# Minibinder design against Barstar from Candidatus Accumulibacter

Target, the barnase inhibitor Barstar: MSHDGLLATLEDADAAGVFQLPAHCRGAVRRAAAEAGFACFEVSLADCSRLDQALARLGNGLDFPGWYGHNLDALKDCLTDLSWVEAAGYVLFIDHAGPFLVREPESFAVLEEVLAVAVAEWRALGYPMWIFFDAQATGLAAFAATG

Starting minibinder, 94 residues: MSDEEYVEELIRRIVELARRRGFEVVEPSSREEYRRRRRELVEGGERNVHRPLFELARDPEVRELFREVYRVRRRISPPFGFLRRPTDLILRPR

Predicted starting complex, target first:
């Protein structure tokens, strides 16, 4: 996909969602997001065995405020705030999610649901929020830039 | 009219629609004031501080205003977002 096609896709809030992203596409997405004025965040779930560990990783990676209580409601509140970030949109890369998914599939499912809700809320306001997993997660669509 | 003035006009229309729908609209004077007010609400037990704003945005007329604000802000030279955003508004039930 061309850089301009990728940029146009990323800027389309109606296309935004939670996807799997092939590893070789990550650099191109990061570059297009930067050009669009989007904030990019990278979070690793390596060695996470519990949901609270994953929530802590997310809070640290997105610079959540000190009142963040490390629970799913707090995650949703912070993801739909982001007032400490000046950006035209948001890209979150979540790496090494595969082992967490295998070990804690129910926890992964509720996490993914909260992420999808946050994306939908930003979409209603016209702001693109893109969340990309590096691991093949059951039920997640692969990102396909049709540009 | 400049793009900056147009953004403010569009946000004022969102505020008017919110008030017509029965919301109290708090308009913080700065992003710092917005963060302070949001923190106070959350520490006081409020959940889903932006739920009323997201509910309002489901109205097609309001959704189009949000989208137009976004498009106009994108035309203003970087750094993007020095103008206030619709999410700098806090809507409260009356």
């Amino acid at each position: 996909m061309s850089h301009d096609g990728l940029l146009a896709t990323l800027e389309d809030a109606d296309a935004a969602g939670v996807f799997q992203l092939p590893a070789h596409c990550r650099g191109a997405v990061r570059r297009a997001a930067a050009e669009a004025g989007f904030a990019c965040f990278e979070v690793s779930l390596a060695d996470c065995s519990r949901l609270d560990q994953a929530l802590a990783r997310l809070g640290n990676g997105l610079d959540f405020p000190g009142w963040y209580g490390h629970n799913l409601d707090a995650l949703k509140d912070c993801l739909t705030d982001l007032s400490w970030v000046e950006a035209a949109g948001y890209v979150l890369f979540i790496d090494h999610a595969g082992p967490f998914l295998v070990r804690e599939p129910e926890s992964f499912a509720v996490l993914e649901e909260v992420l999808a809700v946050a994306v939908a809320e930003w979409r209603a306001l016209g702001y693109p929020m893109w969340i990309f997993f590096d691991a093949q997660a059951t039920g997640l669509a692969a990102f396909a830039a049709t540009g | 009219m400049s793009d900056e003035e147009y953004v403010e006009e569009l946000i004022r229309r969102i505020v008017e629609l919110a008030r017509r729908r029965g919301f109290e609209v708090v308009e913080p004077s700065s992003r710092e004031e917005y963060r302070r007010r949001r923190r106070e609400l959350v520490e006081g037990g409020e959940r889903n501080v932006h739920r009323p704003l997201f509910e309002l945005a489901r109205d097609p007329e309001v959704r189009e205003l949000f989208r137009e604000v976004y498009r106009v802000r994108r035309r203003i030279s970087p750094p993007f977002g020095f103008l206030r955003r619709p999410t700098d508004l806090i809507l409260r039930p009356r």

The site pairs an acidic stretch (target Asp77, Asp81 and Glu86) with a more hydrophobic patch (target Ala88, Trp122, Ala124, Leu125 and Tyr127). Binder helix 2 meets the acidic stretch mainly with arginines, while helices 3 and 4 bring aromatic rings to the patch. Helix 4 also forms salt bridges with target Glu11 and Asp14.

Every structure and effect reported here is computed rather than measured. Each mutant is made from the running best, and residues belong to the binder unless marked as the target's.

## Helix 2, its following loop and neighbouring contacts

Versus the running best, here the starting design, Arg31→Glu/Phe80→Gln is predicted to bind far worse. Arg31 forms a salt bridge with target Glu86, and loop residue Phe80 rests on target Ala88. The mutant has no reliable pose. Charge repulsion and lost hydrophobic contact are both plausible causes.

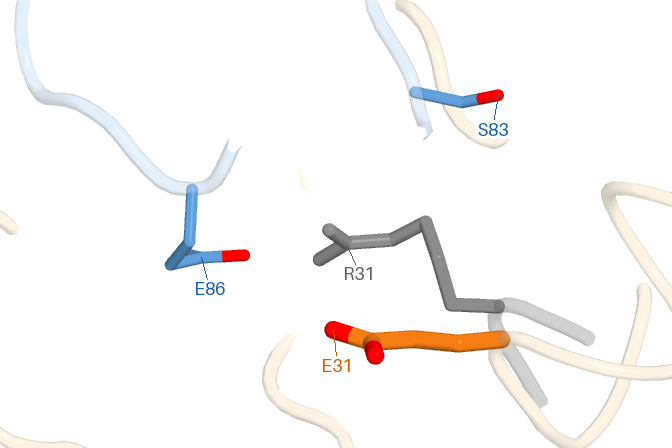
Arg31→Glu, overlaid on the earlier pose near target Ser83 and Glu86, with the old side chain gray, the new one orange and target residues blue. Each close-up shows one of several predicted models, with close polar atoms joined by dashes; the discussion ignores those that don't recur across predictions.

If Arg35→Asn/Asn48→Lys is engineered into this binder, the target is expected to find it a much looser partner. Arg35 packs against target Ser83 and hydrogen-bonds to its backbone, while loop residue Asn48 grazes target Lys76 and Asp77. The mutant cannot be placed with confidence. Asparagine may be too short to replace arginine, and the new lysine may be repelled by target Lys76.

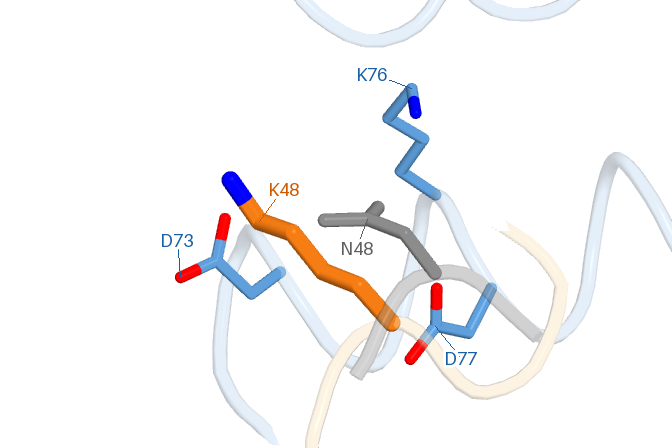
Asn48→Lys, with target Asp73, Lys76 and Asp77.

Against the target, the Arg47→Lys variant is predicted to perform better than the running best. Arginine at this loop position has no steady partner, whereas lysine packs against target Asp73 and forms a salt bridge with it. The charge is unchanged, so the benefit probably comes from fit. Lys47 is carried forward.

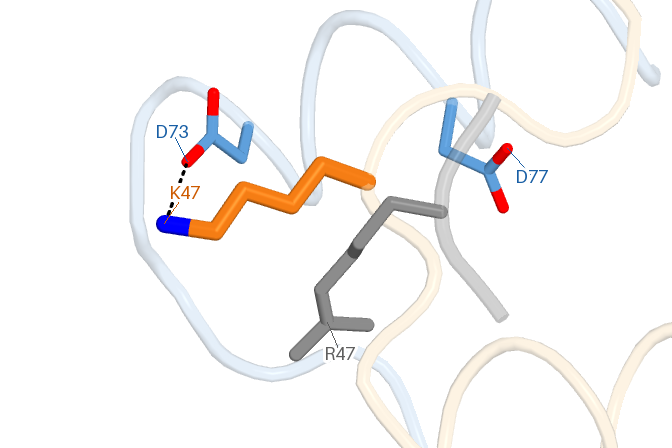
Arg47→Lys, with target Asp73 and Asp77.

Checked in silico, Arg35→Met/Arg67→Tyr looks like a major downgrade. Arg35 hydrogen-bonds to the backbone of target Ser83, and Arg67 on helix 4 engages target Asp14 and the backbone of target Arg123. No dependable complex emerges, perhaps because methionine cannot donate that hydrogen bond and tyrosine cannot form a salt bridge.

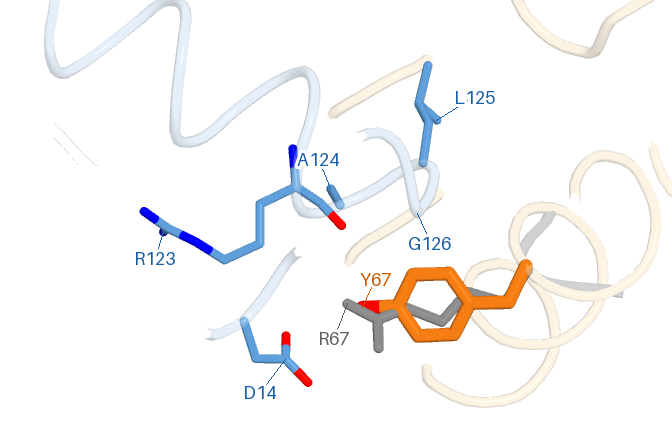
Arg67→Tyr, overlaid on the earlier pose near target Asp14, Arg123 and Ala124.

Versus the running best, Arg35→Lys is predicted to bind worse. The hydrogen bond to target Ser83 disappears and lysine finds no stable replacement, although Arg63 gains contact with target Ala124. Position 35 seems to need arginine's reach or hydrogen-bonding geometry, beyond simple positive charge.

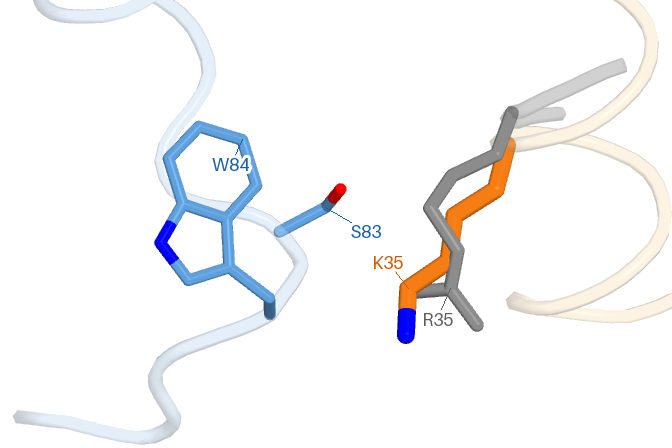
Arg35→Lys, with target Ser83 and Trp84.

## Helix 3 and the centre of the site

With Val15→Ala/Phe54→Arg engineered in, the target is expected to find the binder a far looser partner. Val15 on helix 1 makes no steady target contact, but Phe54 lies against target Thr80, Glu121 and Leu125. The mutant's pose is uncertain. A charge may suit this partly hydrophobic spot poorly, though alanine could also weaken the binder's fold.

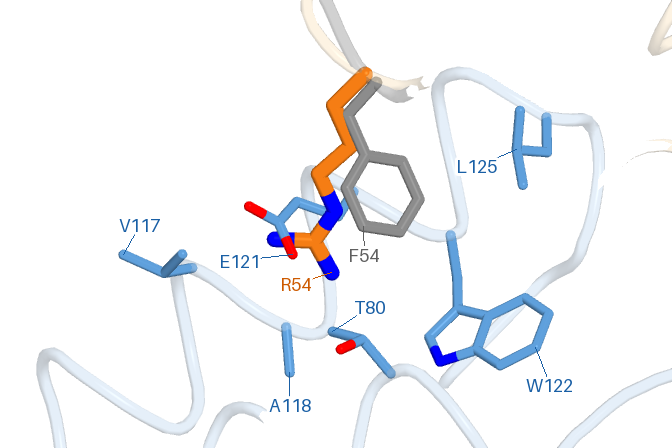
Phe54→Arg, overlaid on the earlier pose near target Thr80, Glu121 and Leu125.

Against the target, the His50→Phe variant is computed to perform much worse than the running best. His50 only brushes target Thr80, yet replacing it leaves no trustworthy pose. That slight contact does not explain so large a loss.

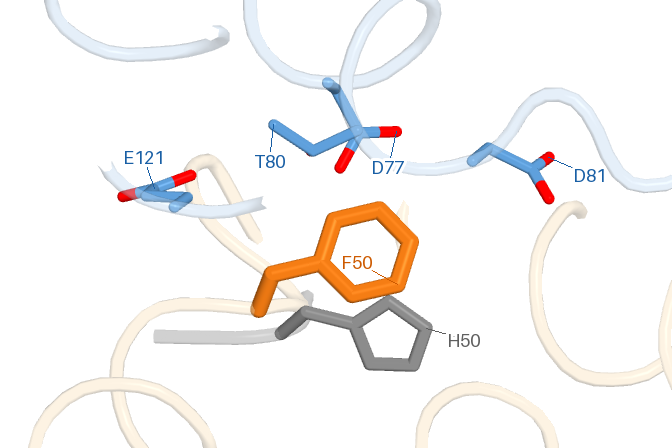
His50→Phe, overlaid on the earlier pose near target Asp77, Thr80 and Asp81.

Checked in silico, Val42→Ala/Phe54→Tyr looks like a steep downgrade. Val42 on helix 2 touches target Trp67, and alanine offers that ring less surface. Tyrosine adds a hydroxyl where Phe54 meets target Thr80, Glu121 and Leu125. The mutant lacks a reliable pose, and the two effects cannot be separated.

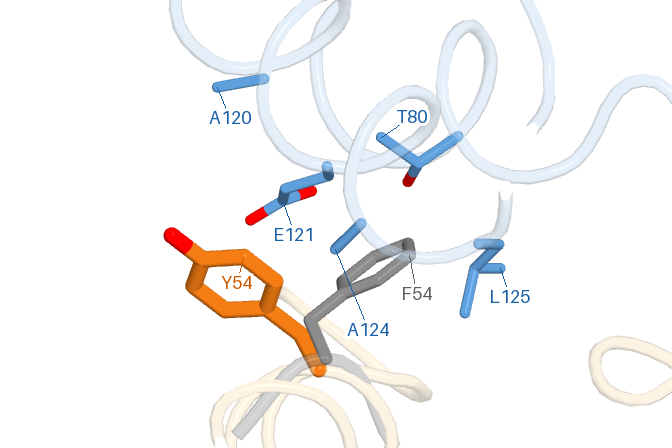
Phe54→Tyr, overlaid on the earlier pose near target Thr80, Glu121, Ala124 and Leu125.

Versus the running best, Phe54→Tyr/Arg73→Met is predicted to bind far worse. The same hydroxyl now accompanies the loss of a helix 4 charge that sits loosely beside target Glu86 and Tyr127. Placement is again uncertain. Weaker electrostatic attraction may contribute, but neither substitution is tested alone.

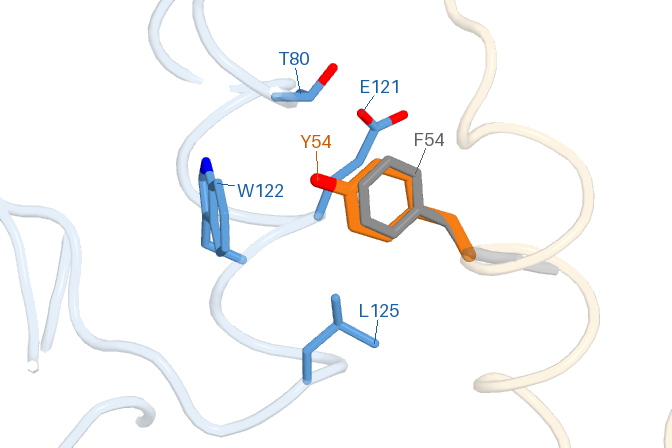
Phe54→Tyr, overlaid on the earlier pose near target Thr80, Glu121, Trp122 and Leu125.

## The acidic stretch and target Trp67

If Glu43→Tyr/Lys47→Leu is built in, the target is expected to find the binder a much looser partner. On helix 2, Tyr43 packs against target Trp67, which glutamate only skims. Leu47, however, gives up the salt bridge to target Asp73, and the hydrogen bonds from Val49 to target Asp77 and from Tyr70 to target Ala88 also go. The added packing apparently cannot repay these polar losses.

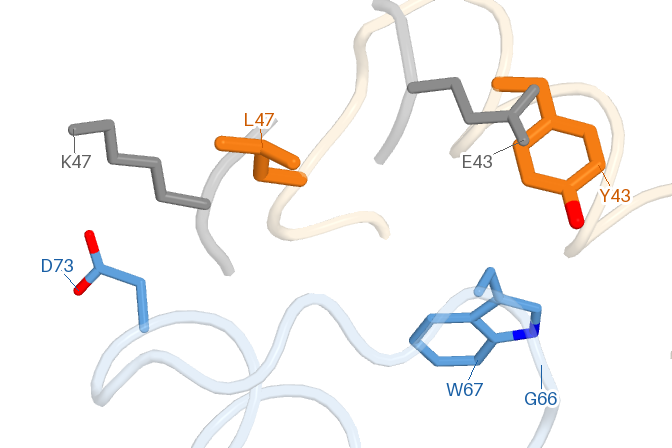
Glu43→Tyr/Lys47→Leu, with target Gly66, Trp67 and Asp73.

Against the target, the Tyr34→Phe/Arg51→Phe variant is modelled as performing far worse than the running best. Tyr34 on helix 2 hydrogen-bonds to target Asp81, while Arg51 on helix 3 sits near the like charge of target Lys76. No convincing pose results. Any relief from repulsion may be outweighed by losing polar groups beside an acidic surface.

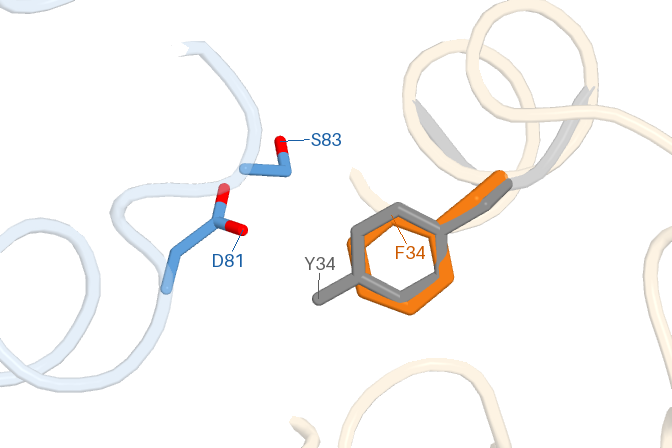
Tyr34→Phe, overlaid on the earlier pose near target Asp81 and Ser83.

## Helix 4, the hydrophobic patch and their surroundings

Checked in silico, Val49→Tyr/Arg74→Trp looks like a large downgrade. The loop backbone at Val49 bonds to target Asp77. Arg74 pairs with target Glu11, bonds to the backbone of target Ala36 and leans on target Ala88. The mutant has no settled placement, possibly because of the added bulk or the lost charge.

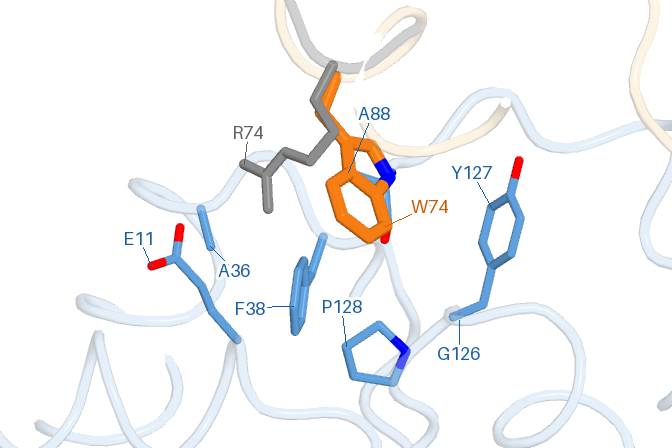
Arg74→Trp, overlaid on the earlier pose near target Glu11, Ala36 and Ala88.

Versus the running best, Tyr70→Gln is predicted to bind much worse. Glutamine keeps the hydrogen bond to the backbone of target Ala88, but packing across target Ala88, Gly126, Tyr127 and Pro128 shrinks to target Tyr127 alone. Lys47, Val49 and Arg74 also lose contacts, suggesting that the ring steadies this particular pose.

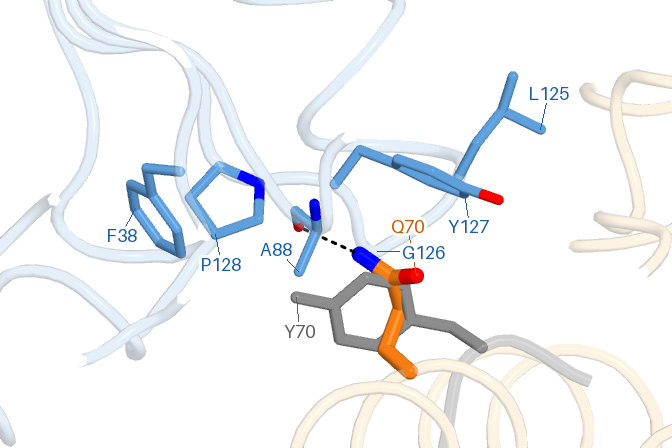
Tyr70→Gln, with target Ala88, Gly126, Tyr127 and Pro128.

With Arg31→Glu/Phe54→Arg engineered in, the target is expected to find the binder a far looser partner. The pair removes both the charge that pairs with target Glu86 and the ring against target Leu125, and no credible pose remains. Either loss could be responsible.

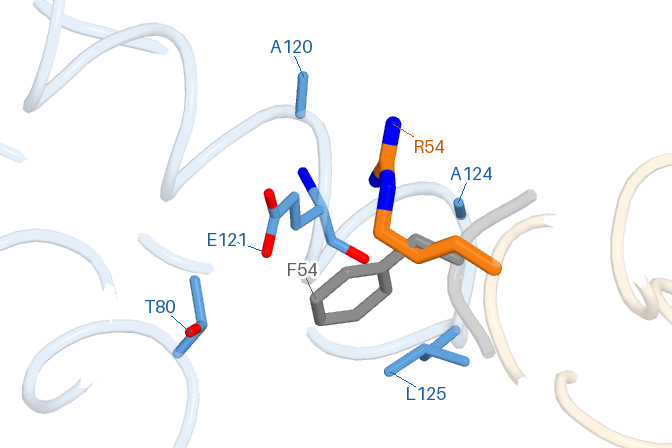
Phe54→Arg, with target Thr80, Glu121 and Leu125.

Against the target, the Val62→Ala/Phe82→Trp variant is predicted to perform better than the running best. Neither position 62 on helix 4 nor loop position 82 makes steady target contact, before or after. Elsewhere, Arg35 gains packing against target Trp84 and Phe80 against target Glu86, while Ala57 leaves target Ala124. The effect is presumably indirect, and both substitutions are carried forward.

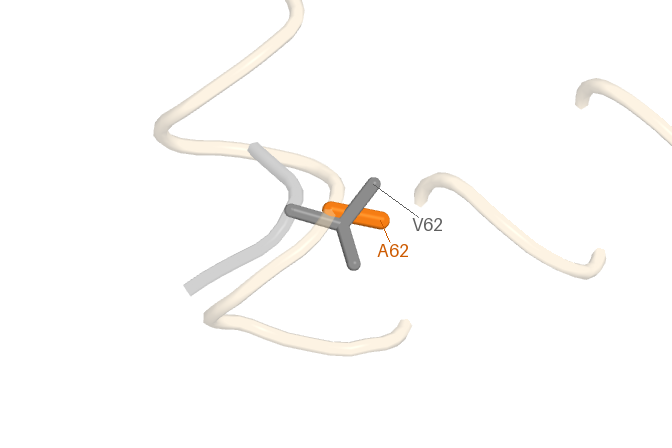
Val62→Ala, with no target residue near enough to draw.

Checked in silico, Arg39→Leu/Arg63→Glu looks like a severe downgrade. Arg39 on helix 2 lies against target Trp67, a contact leucine does not keep. Glu63, like the arginine it replaces, only grazes target Ala124. The pose shifts, breaking hydrogen bonds from Tyr34 to target Asp81 and from Arg38 to target Asp77. Reduced positive charge may be costly against this acidic site.

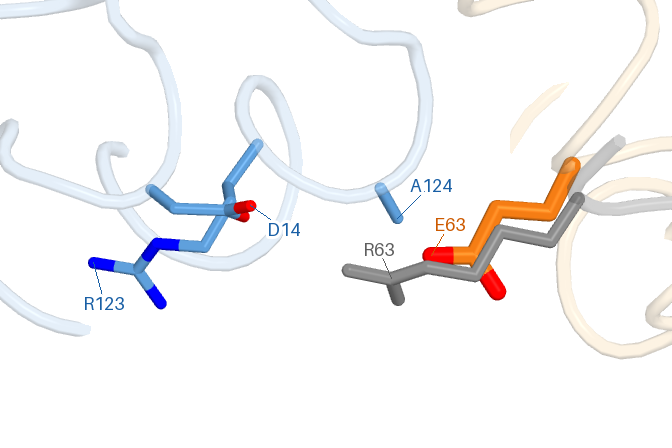
Arg63→Glu, with target Asp14, Arg123 and Ala124.

Versus the running best, Phe54→Tyr/Tyr70→Gln is predicted to bind better. Tyr54 keeps the ring's packing and adds a hydrogen bond to the backbone of target Thr80. Gln70 holds target Gly126 and Tyr127 but releases target Ala88 and Pro128. The binder shifts, with Arg31 settling against target Glu86 and Arg38 against target Ser83 and Trp84, while Tyr34 loses its bond to target Asp81.

Both substitutions are kept, although each appears earlier in much poorer mutants. They may favor the shifted pose together, and the Ala62/Trp82 background could also matter.

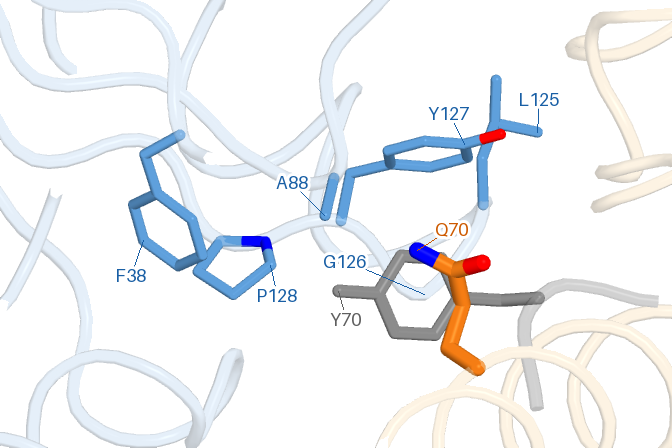
Tyr70→Gln, with target Ala88, Leu125, Gly126 and Tyr127.

## The whole interface

The overall best carries Arg47→Lys/Phe54→Tyr/Val62→Ala/Tyr70→Gln/Phe82→Trp. It is predicted to bind far better than the starting design, with a confidently modelled interface.

Final sequence: MSDEEYVEELIRRIVELARRRGFEVVEPSSREEYRRRRRELVEGGEKNVHRPLYELARDPEARELFREVQRVRRRISPPFGWLRRPTDLILRPR

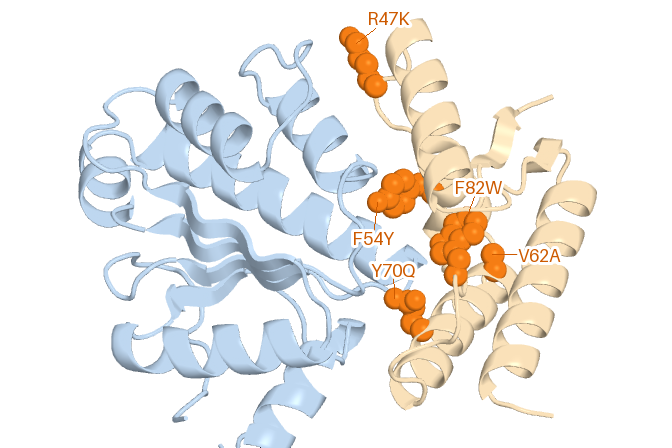
The final complex, with the target pale blue, the binder pale orange and side chains that differ from the start as orange spheres.

The predictions favor positive side chains facing the target's acids: Arg31 and Arg35 at target Glu86, Arg51 at target Asp77, Arg67 at target Asp14 and Arg74 at target Glu11. Shape matters too, with arginine preferred at 35 and lysine at 47, which ends up against target Trp67. Polar Asn48 and His50 supply hydrogen bonds around target Thr80 and Asp81.

At the hydrophobic patch, they favor an aromatic ring at 54, which joins Phe66 on target Leu125, while Thr87 covers target Trp122 and Tyr127. Positions 54 and 70 are best chosen together, as Phe54 with Tyr70 or, better in the final background, Tyr54 with Gln70.

The predictions argue against phenylalanine at 50, arginine at 54, and neutralizing or reversing the interface's positive charges, although the last two cautions rest on double substitutions.